User: The target is a PepSY-like domain-containing protein from Phaeodactylibacter sp.
Target sequence: MKILPLVTCFCLLSFWGTAGNGVIPQVVKDAFAQLYPDVDGVDVFWETDKEAVMATFKQHGQLSRAFFDKAGQWRETRIRLYYDQLPRLIRSFLEKQPHDADITFIGKVLRPDGSYIFRIESEFYEEVVIKLIDRQGLLLEEKRIPFTEGLEIY
Starting nanobody: EVQLVESGGGTVQPGGSLRLSCEVSGTTVSKQFVGWDRQAPGKQRELVATIYPSGITNYADSVKGRFAISRDKDKNTVYLEMNNLKPEDTAVYYCDVPGVVDYSSDDGDSWGQGTQVTVSS

Predicted starting complex, target first:
Amino acid sequence: MKILPLVTCFCLLSFWGTAGNGVIPQVVKDAFAQLYPDVDGVDVFWETDKEAVMATFKQHGQLSRAFFDKAGQWRETRIRLYYDQLPRLIRSFLEKQPHDADITFIGKVLRPDGSYIFRIESEFYEEVVIKLIDRQGLLLEEKRIPFTEGLEIY
Amino acid sequence: EVQLVESGGGTVQPGGSLRLSCEVSGTTVSKQFVGWDRQAPGKQRELVATIYPSGITNYADSVKGRFAISRDKDKNTVYLEMNNLKPEDTAVYYCDVPGVVDYSSDDGDSWGQGTQVTVSS
Repeated sequence: MKILPLVTCFCLLSFWGTAGNGVIPQVVKDAFAQLYPDVDGVDVFWETDKEAVMATFKQHGQLSRAFFDKAGQWRETRIRLYYDQLPRLIRSFLEKQPHDADITFIGKVLRPDGSYIFRIESEFYEEVVIKLIDRQGLLLEEKRIPFTEGLEIY
Repeated sequence: EVQLVESGGGTVQPGGSLRLSCEVSGTTVSKQFVGWDRQAPGKQRELVATIYPSGITNYADSVKGRFAISRDKDKNTVYLEMNNLKPEDTAVYYCDVPGVVDYSSDDGDSWGQGTQVTVSS
């Protein structure tokens, strides 16, 4: 099992290639500024597709991506973590996974109700595997998505 | 590194009130999501209340109308006002800053020692 945070950061380029660069609604920019008032707007990279608006930014040294709907409703923020930043139970979960999966993202997912979980993305054979894990290391959800033209769920 | 110190717990009778405090260092509370969780013996930790950077608040249904979360920027402190307390509110209460990844604990997901609230007749 390998953690490749820098490579995963550049996987944003493939994500970039599938997302349209349409107009970013002001209501979303306003919602972002209320959530992250210390982030300078010039340091935010905006993307949109048909369902979502995404803000990529840095906070407290961590690359982060906030997800909104087009009406400005905040849905979640993913905070990228390195392996040595993981809680022990999450590291234990990872160490039990097949060693031939290439981990492309590890992060904390912060939700509007104040709760959080962990998200792990990996490539295994010809699939992207997404695992959602609670704070105790319990697997909540696993999705397997076959490789297609740029995955839109990033 | 972020550190959290909870205080203000105690023993009260049903219908009583308490105010919990969470003193935060290493980050600015008005720029973070800050919340209160609680854990009763043998139960899973549950979210009680959250305050957004914007000041918007969210509450668990079981405490809505009885509890109020607030903050004091000058003291870098978050409060939980608990009114009309019931025996089912008995738990250890923890302050929580879920958007931060640099904690003082060994596990990287501990928030603090918590503060005990006991509601007994």
Every structure and every verdict on binding here is computed, not measured, and residues are numbered sequentially along each chain. How does S54R alter the way the binder recognises the target? S54, in CDR2, only grazes the target's Q34.

Reply: Recognition is predicted to worsen, so S54 stays. R54 does lie against Q34, but elsewhere F33 loses its packing on L110 and Y103 its hydrogen bond to K108. Perhaps a long, charged side chain gains little beside a neutral glutamine.

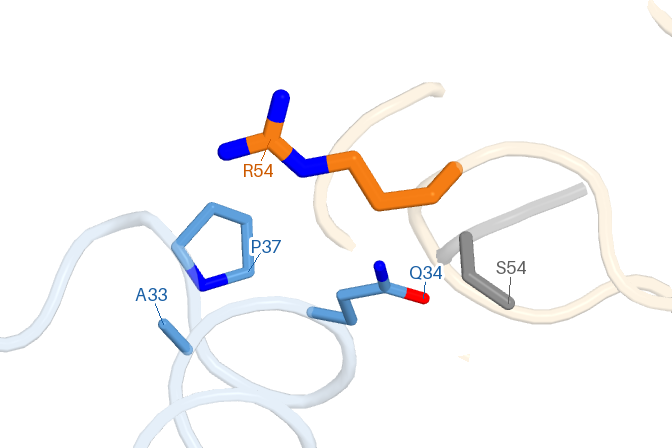
S54R, with the old side chain in gray, the new one in orange and the target's A33, Q34 and P37 in blue. Throughout, dashed lines are the polar contacts of just the one model drawn; only those that persist from model to model count as bonds in the text.

User: Would G99D be a step backward for this binder? G99 is in CDR3, lightly touching the target's I79 and L110.

Reply: No, more like standing still, by the prediction, and the mutation is not adopted. D99 makes only light contact with Q59, H60, I79 and L110, so there is probably little to win or lose.

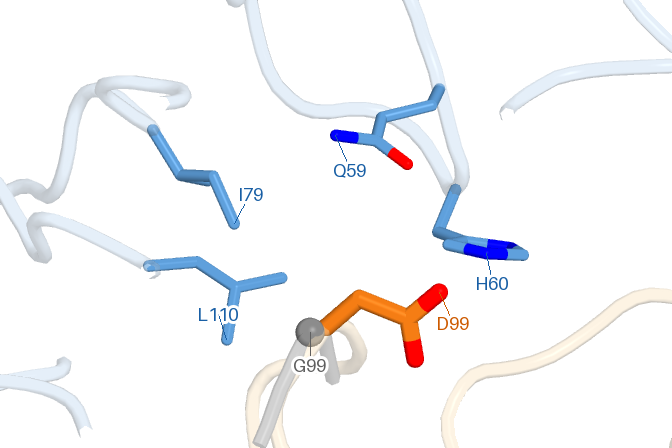
G99D beside the target's Q59, H60, I79 and L110.

User: I'd welcome your opinion on whether V101Y + D109W pushes the affinity up or down. Both sit in CDR3: V101 packs against the target's Q62 and L81, while D109 is only loosely near P87, Y116 and R135.

Reply: Down, according to the model, so neither is kept. Neither new side chain can be placed with confidence, so the contacts don't explain the loss, and the two mutations can't be told apart.

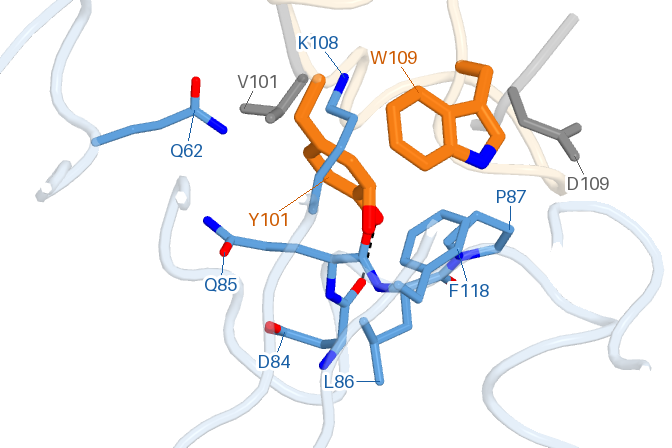
V101Y and D109W near the target's Q62, D84, Q85, L86, P87, K108 and F118.

User: I'm tempted to drop V100I from the panel. Would that mean missing a better binder? V100, in CDR3, offers its backbone to K108 of the target in a hydrogen bond.

Reply: Yes, keep it; it is predicted to bind far better, and I100 joins the best design so far. The backbone bond to K108 goes, but I100 packs on the target's H60. Elsewhere, K31 now packs on P37, Y52 on L35, and Y103 trades its hydrogen bond to K108 for one to Q62. The bulkier hydrophobic side chain may simply fill more space at H60, though that alone hardly accounts for so large a gain.

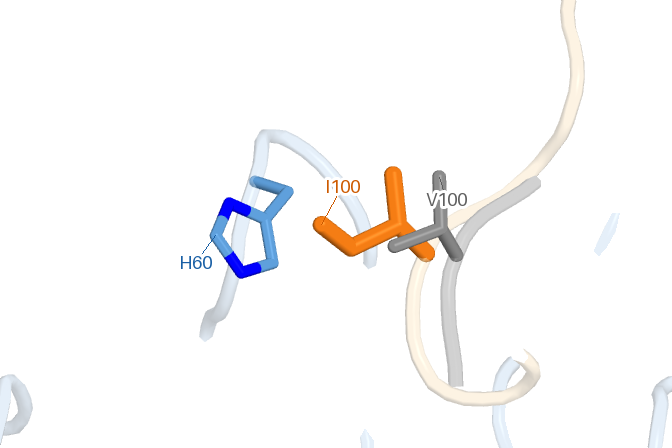
V100I beside the target's H60.

User: Suppose I100E + G108M were introduced into the binder. What would happen to its binding? I100 now packs on H60; G108, also in CDR3, just brushes the target's P87 and Y116.

Reply: It would probably weaken a great deal, so both are rejected. E100 recovers the backbone hydrogen bond to K108 but loses the packing on H60. M108 packs on P87, while Y103 lets go of Q62 and Q85. Swapping a hydrophobic side chain for a charged one at 100 is a plausible cause, but G108M came along with it.

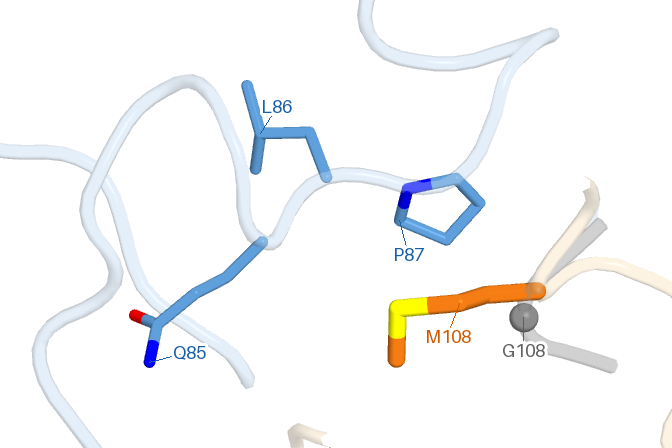
G108M beside the target's Q85, L86 and P87.

User: How does T50N + S105N alter recognition? T50, in CDR2, packs on the target's G114, and S105, in CDR3, has a faint contact with R91.

Reply: Recognition is predicted to worsen sharply, and the best design so far is unchanged. Neither asparagine settles into a trustworthy position in the model, so the contacts offer no explanation and no way to divide the blame.

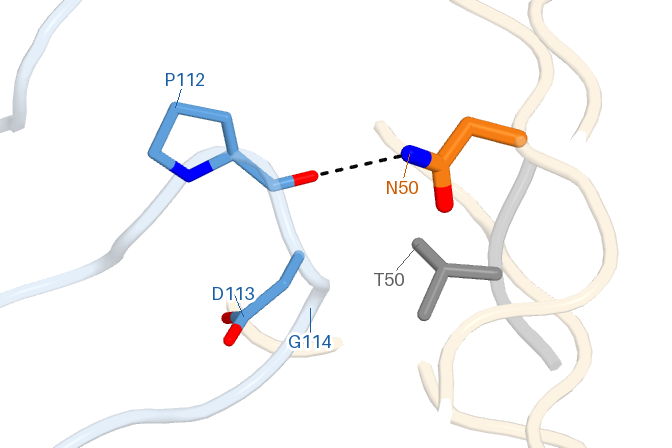
T50N beside the target's P112, D113 and G114.

User: Would N58Y + G99L be a step backward? N58, in CDR2, uses its side chain to hydrogen-bond the backbone of the target's P112 and packs on D113. G99 is still only in light contact, with Q59, H60, I79 and L110.

Reply: Yes, predicted binding worsens badly, and both are dropped. Y58 still packs on D113 but loses the bond to P112. L99 packs on Q59 and I79, yet L47 loses S115 and Y103 loses Q62. The missing asparagine bond may contribute, but this variant can't separate the two mutations.

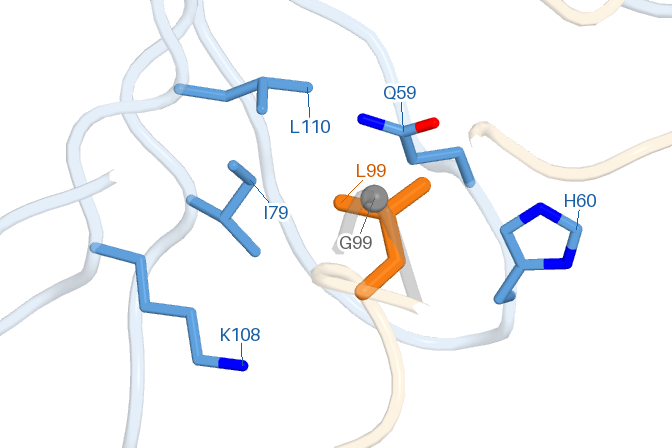
G99L beside the target's Q59, H60, I79, K108 and L110.

User: Does K31N + S54N push the affinity up or down, in your opinion? K31, in CDR1, packs on the target's P37 and D38 and forms a salt bridge with D38. S54 still grazes Q34.

Reply: Up, the prediction says, and both asparagines are carried forward. N31 keeps the packing and replaces the salt bridge with a hydrogen bond to D38, while N54 packs on Q34 and L35. Y52 gains side-chain hydrogen bonds to the backbone of R111 and G114, though it loses its packing on L35. Short polar side chains seem to suit this polar edge, but the credit belongs to the pair.

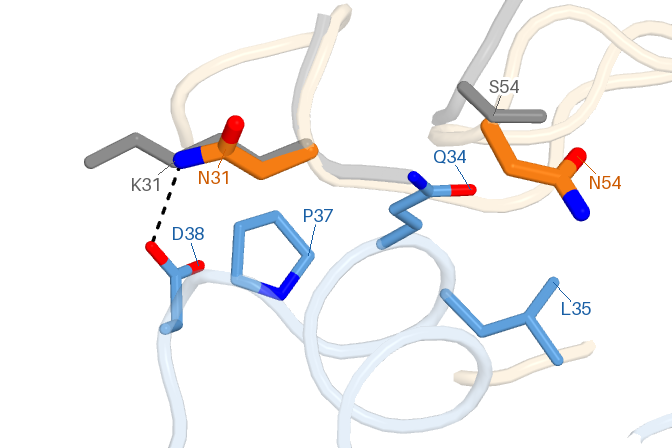
K31N and S54N beside the target's Q34, L35, P37 and D38.

User: I'm tempted to drop D107I. Would I be missing a better binder? D107, in CDR3, shares a backbone-to-backbone hydrogen bond with the target's R88.

Reply: No, it is expected to bind about the same, and D107 stays. I107 has no steady contact with the target, which suggests that the lost bond carried little weight.

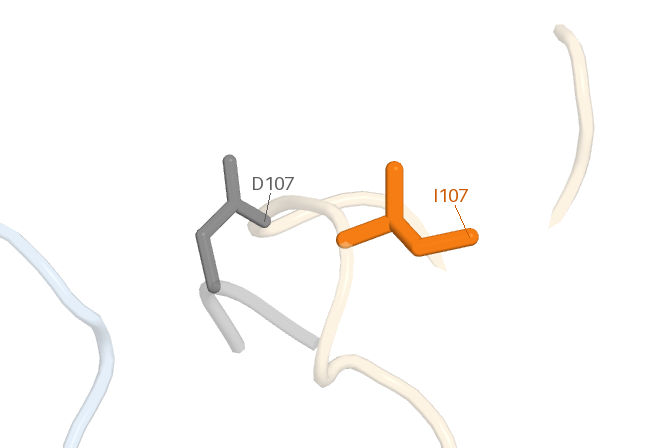
D107I, with the old binder laid onto the new pose and no target residue close enough to be drawn.

User: Suppose F33Y were introduced. What would happen to binding? F33, in CDR1, packs against L35, Y36, W74 and L110 of the target.

Reply: It would probably weaken severely, so F33 is retained. Y33 hydrogen-bonds through its side chain to the backbone of R111 and G114 and packs on L110 and G114, but gives up L35, Y36 and W74. The added hydroxyl seems to win polar contacts at the cost of hydrophobic and aromatic ones that matter more.

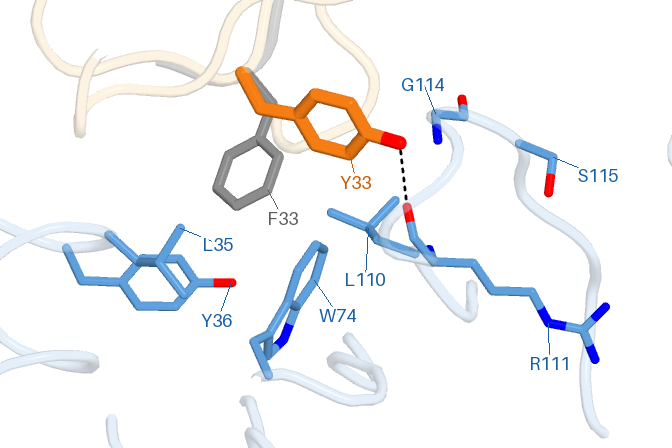
F33Y beside the target's L35, Y36, W74, L110, R111, G114 and S115.

User: How does P98L + Y103P alter recognition? Both are in CDR3. P98 hydrogen-bonds K108 through its backbone and packs on the target's L110 and Y116; Y103 has no steady contact in the current model.

Reply: Recognition is essentially unchanged in the prediction, and neither mutation is adopted. L98 keeps the backbone bond and the packing on Y116, and P103 touches nothing steadily. One hydrophobic side chain may be standing in for another at 98.

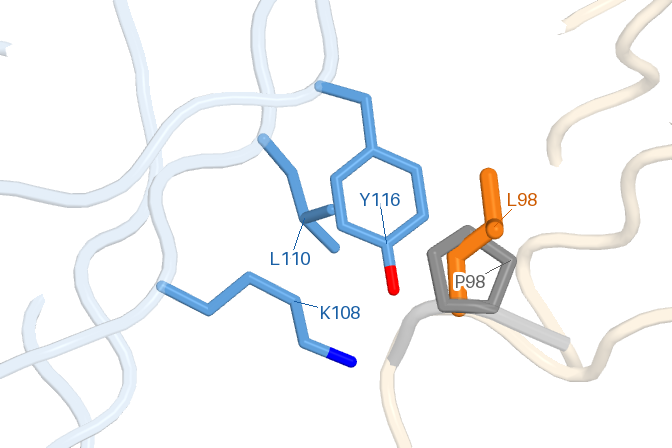
P98L beside the target's K108, L110 and Y116.

User: Would Q32E be a step backward? Q32, in CDR1, hydrogen-bonds the target's H60.

Reply: No, a step forward, as modelled, and E32 enters the best design so far. It keeps the bond to H60, despite sitting near the like-charged D38. The backbone-to-backbone bond with R88 passes from D107 to D106. Histidine can carry a positive charge, which would favor glutamate, but that remains a guess.

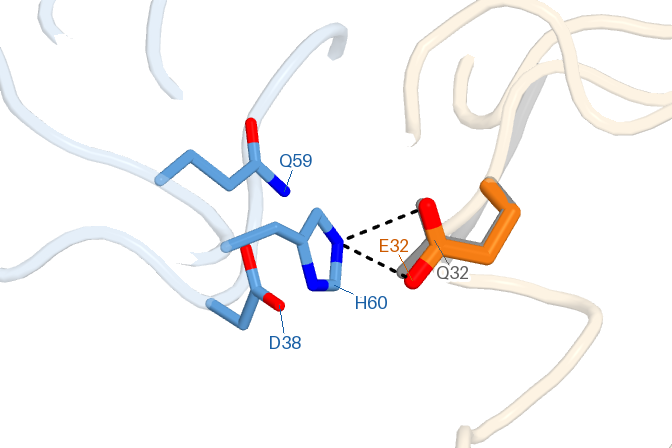
Q32E beside the target's D38, Q59 and H60.

User: Does T50S push the affinity up or down? T50 is packed on G114.

Reply: Neither direction, it seems from the prediction, so T50 remains. S50 merely skims G114. Serine is only slightly smaller and keeps the hydroxyl, so a small effect is reasonable.

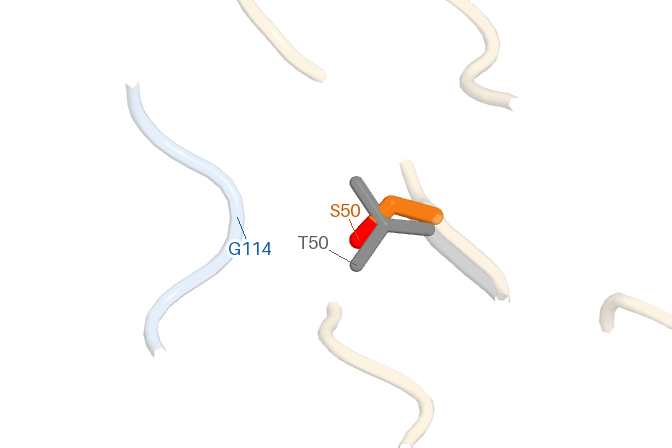
T50S beside the target's G114.

User: I'm tempted to drop T27P + D106Y. Would that mean missing a better binder? T27, in CDR1, is lightly in touch with H60. D106, in CDR3, forms both a backbone-to-backbone hydrogen bond and a salt bridge with the target's R88.

Reply: No, drop it; predicted binding declines. Neither P27 nor Y106 has a steady contact. E32 now packs on H60 and D96 hydrogen-bonds Y116, but that doesn't compensate. Losing the acid that faces R88 is a likely cause, though T27P isn't ruled out.

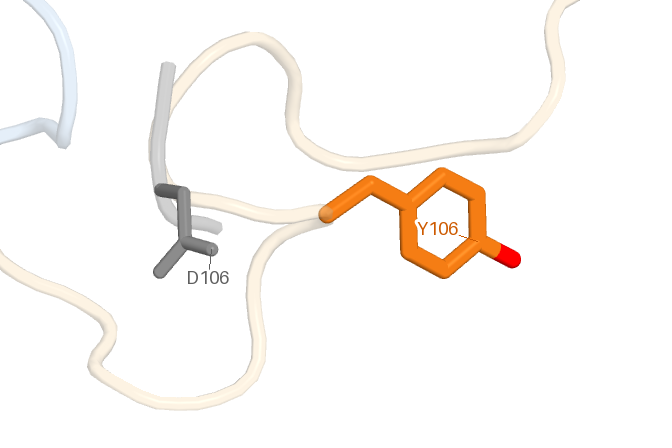
D106Y, with the old binder laid onto the new pose and no target residue close enough to be drawn.

User: Suppose F33L + T50I were introduced. What would happen? F33 still packs on L35, Y36, W74 and L110, and T50 on G114.

Reply: Binding would probably weaken severely, so neither is accepted. L33 finds no steady contact, I50 still packs on G114, and N58 loses its bond to the backbone of P112. Leucine has no aromatic ring to offer W74 and Y36, which may be what hurts, although T50I could share the blame.

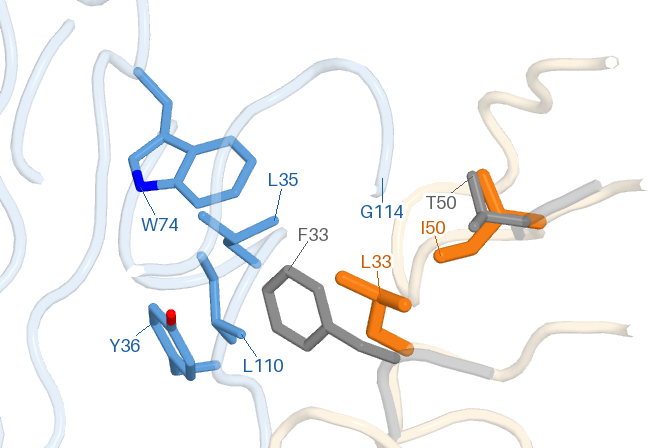
F33L and T50I beside the target's L35, Y36, W74, L110 and G114.

User: Which design is best overall, then?

Reply: The one carrying K31N, Q32E, S54N and V100I, predicted to bind far better than the start.
Final design: EVQLVESGGGTVQPGGSLRLSCEVSGTTVSNEFVGWDRQAPGKQRELVATIYPNGITNYADSVKGRFAISRDKDKNTVYLEMNNLKPEDTAVYYCDVPGIVDYSSDDGDSWGQGTQVTVSS

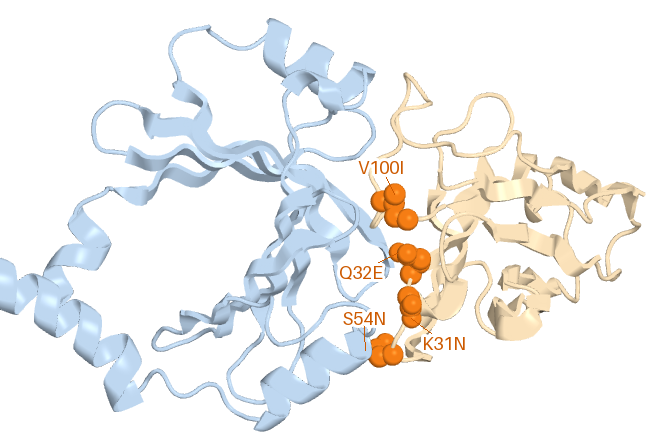
The whole complex, with the target in pale blue, the binder in pale orange and the side chains that differ from the start as orange spheres.

User: What does this target want from a binder?

Reply: The predictions favor phenylalanine at 33, set against L35, Y36, W74 and L110: tyrosine alone is costly, and leucine fares badly alongside T50I. At 100 they favor a hydrophobic side chain, isoleucine over valine, facing H60; glutamate there fails, though only tested with G108M. Around Q34 and D38, asparagines at 31 and 54 help as a pair, while arginine at 54 hurts. Glutamate at 32 suits H60.

Acids suit the target's arginines: D37 pairs with R135 and D106 with R88, though D106 was only tested together with T27P. Y52 and N58 use their side chains to hold the backbone of the 111–114 stretch, so polar groups that can hydrogen-bond belong there. At 50, threonine and serine do equally well; asparagine and isoleucine appear only in losing pairs. V101 packs on Q62, L81 and Q85, and the pair that enlarges it along with D109 loses. Position 107 looks tolerant, as does 99 toward aspartate, but not clearly toward leucine.

What to avoid, then, is polarity or charge in place of the hydrophobic contacts at 33 and 100, and giving up the acid at 106.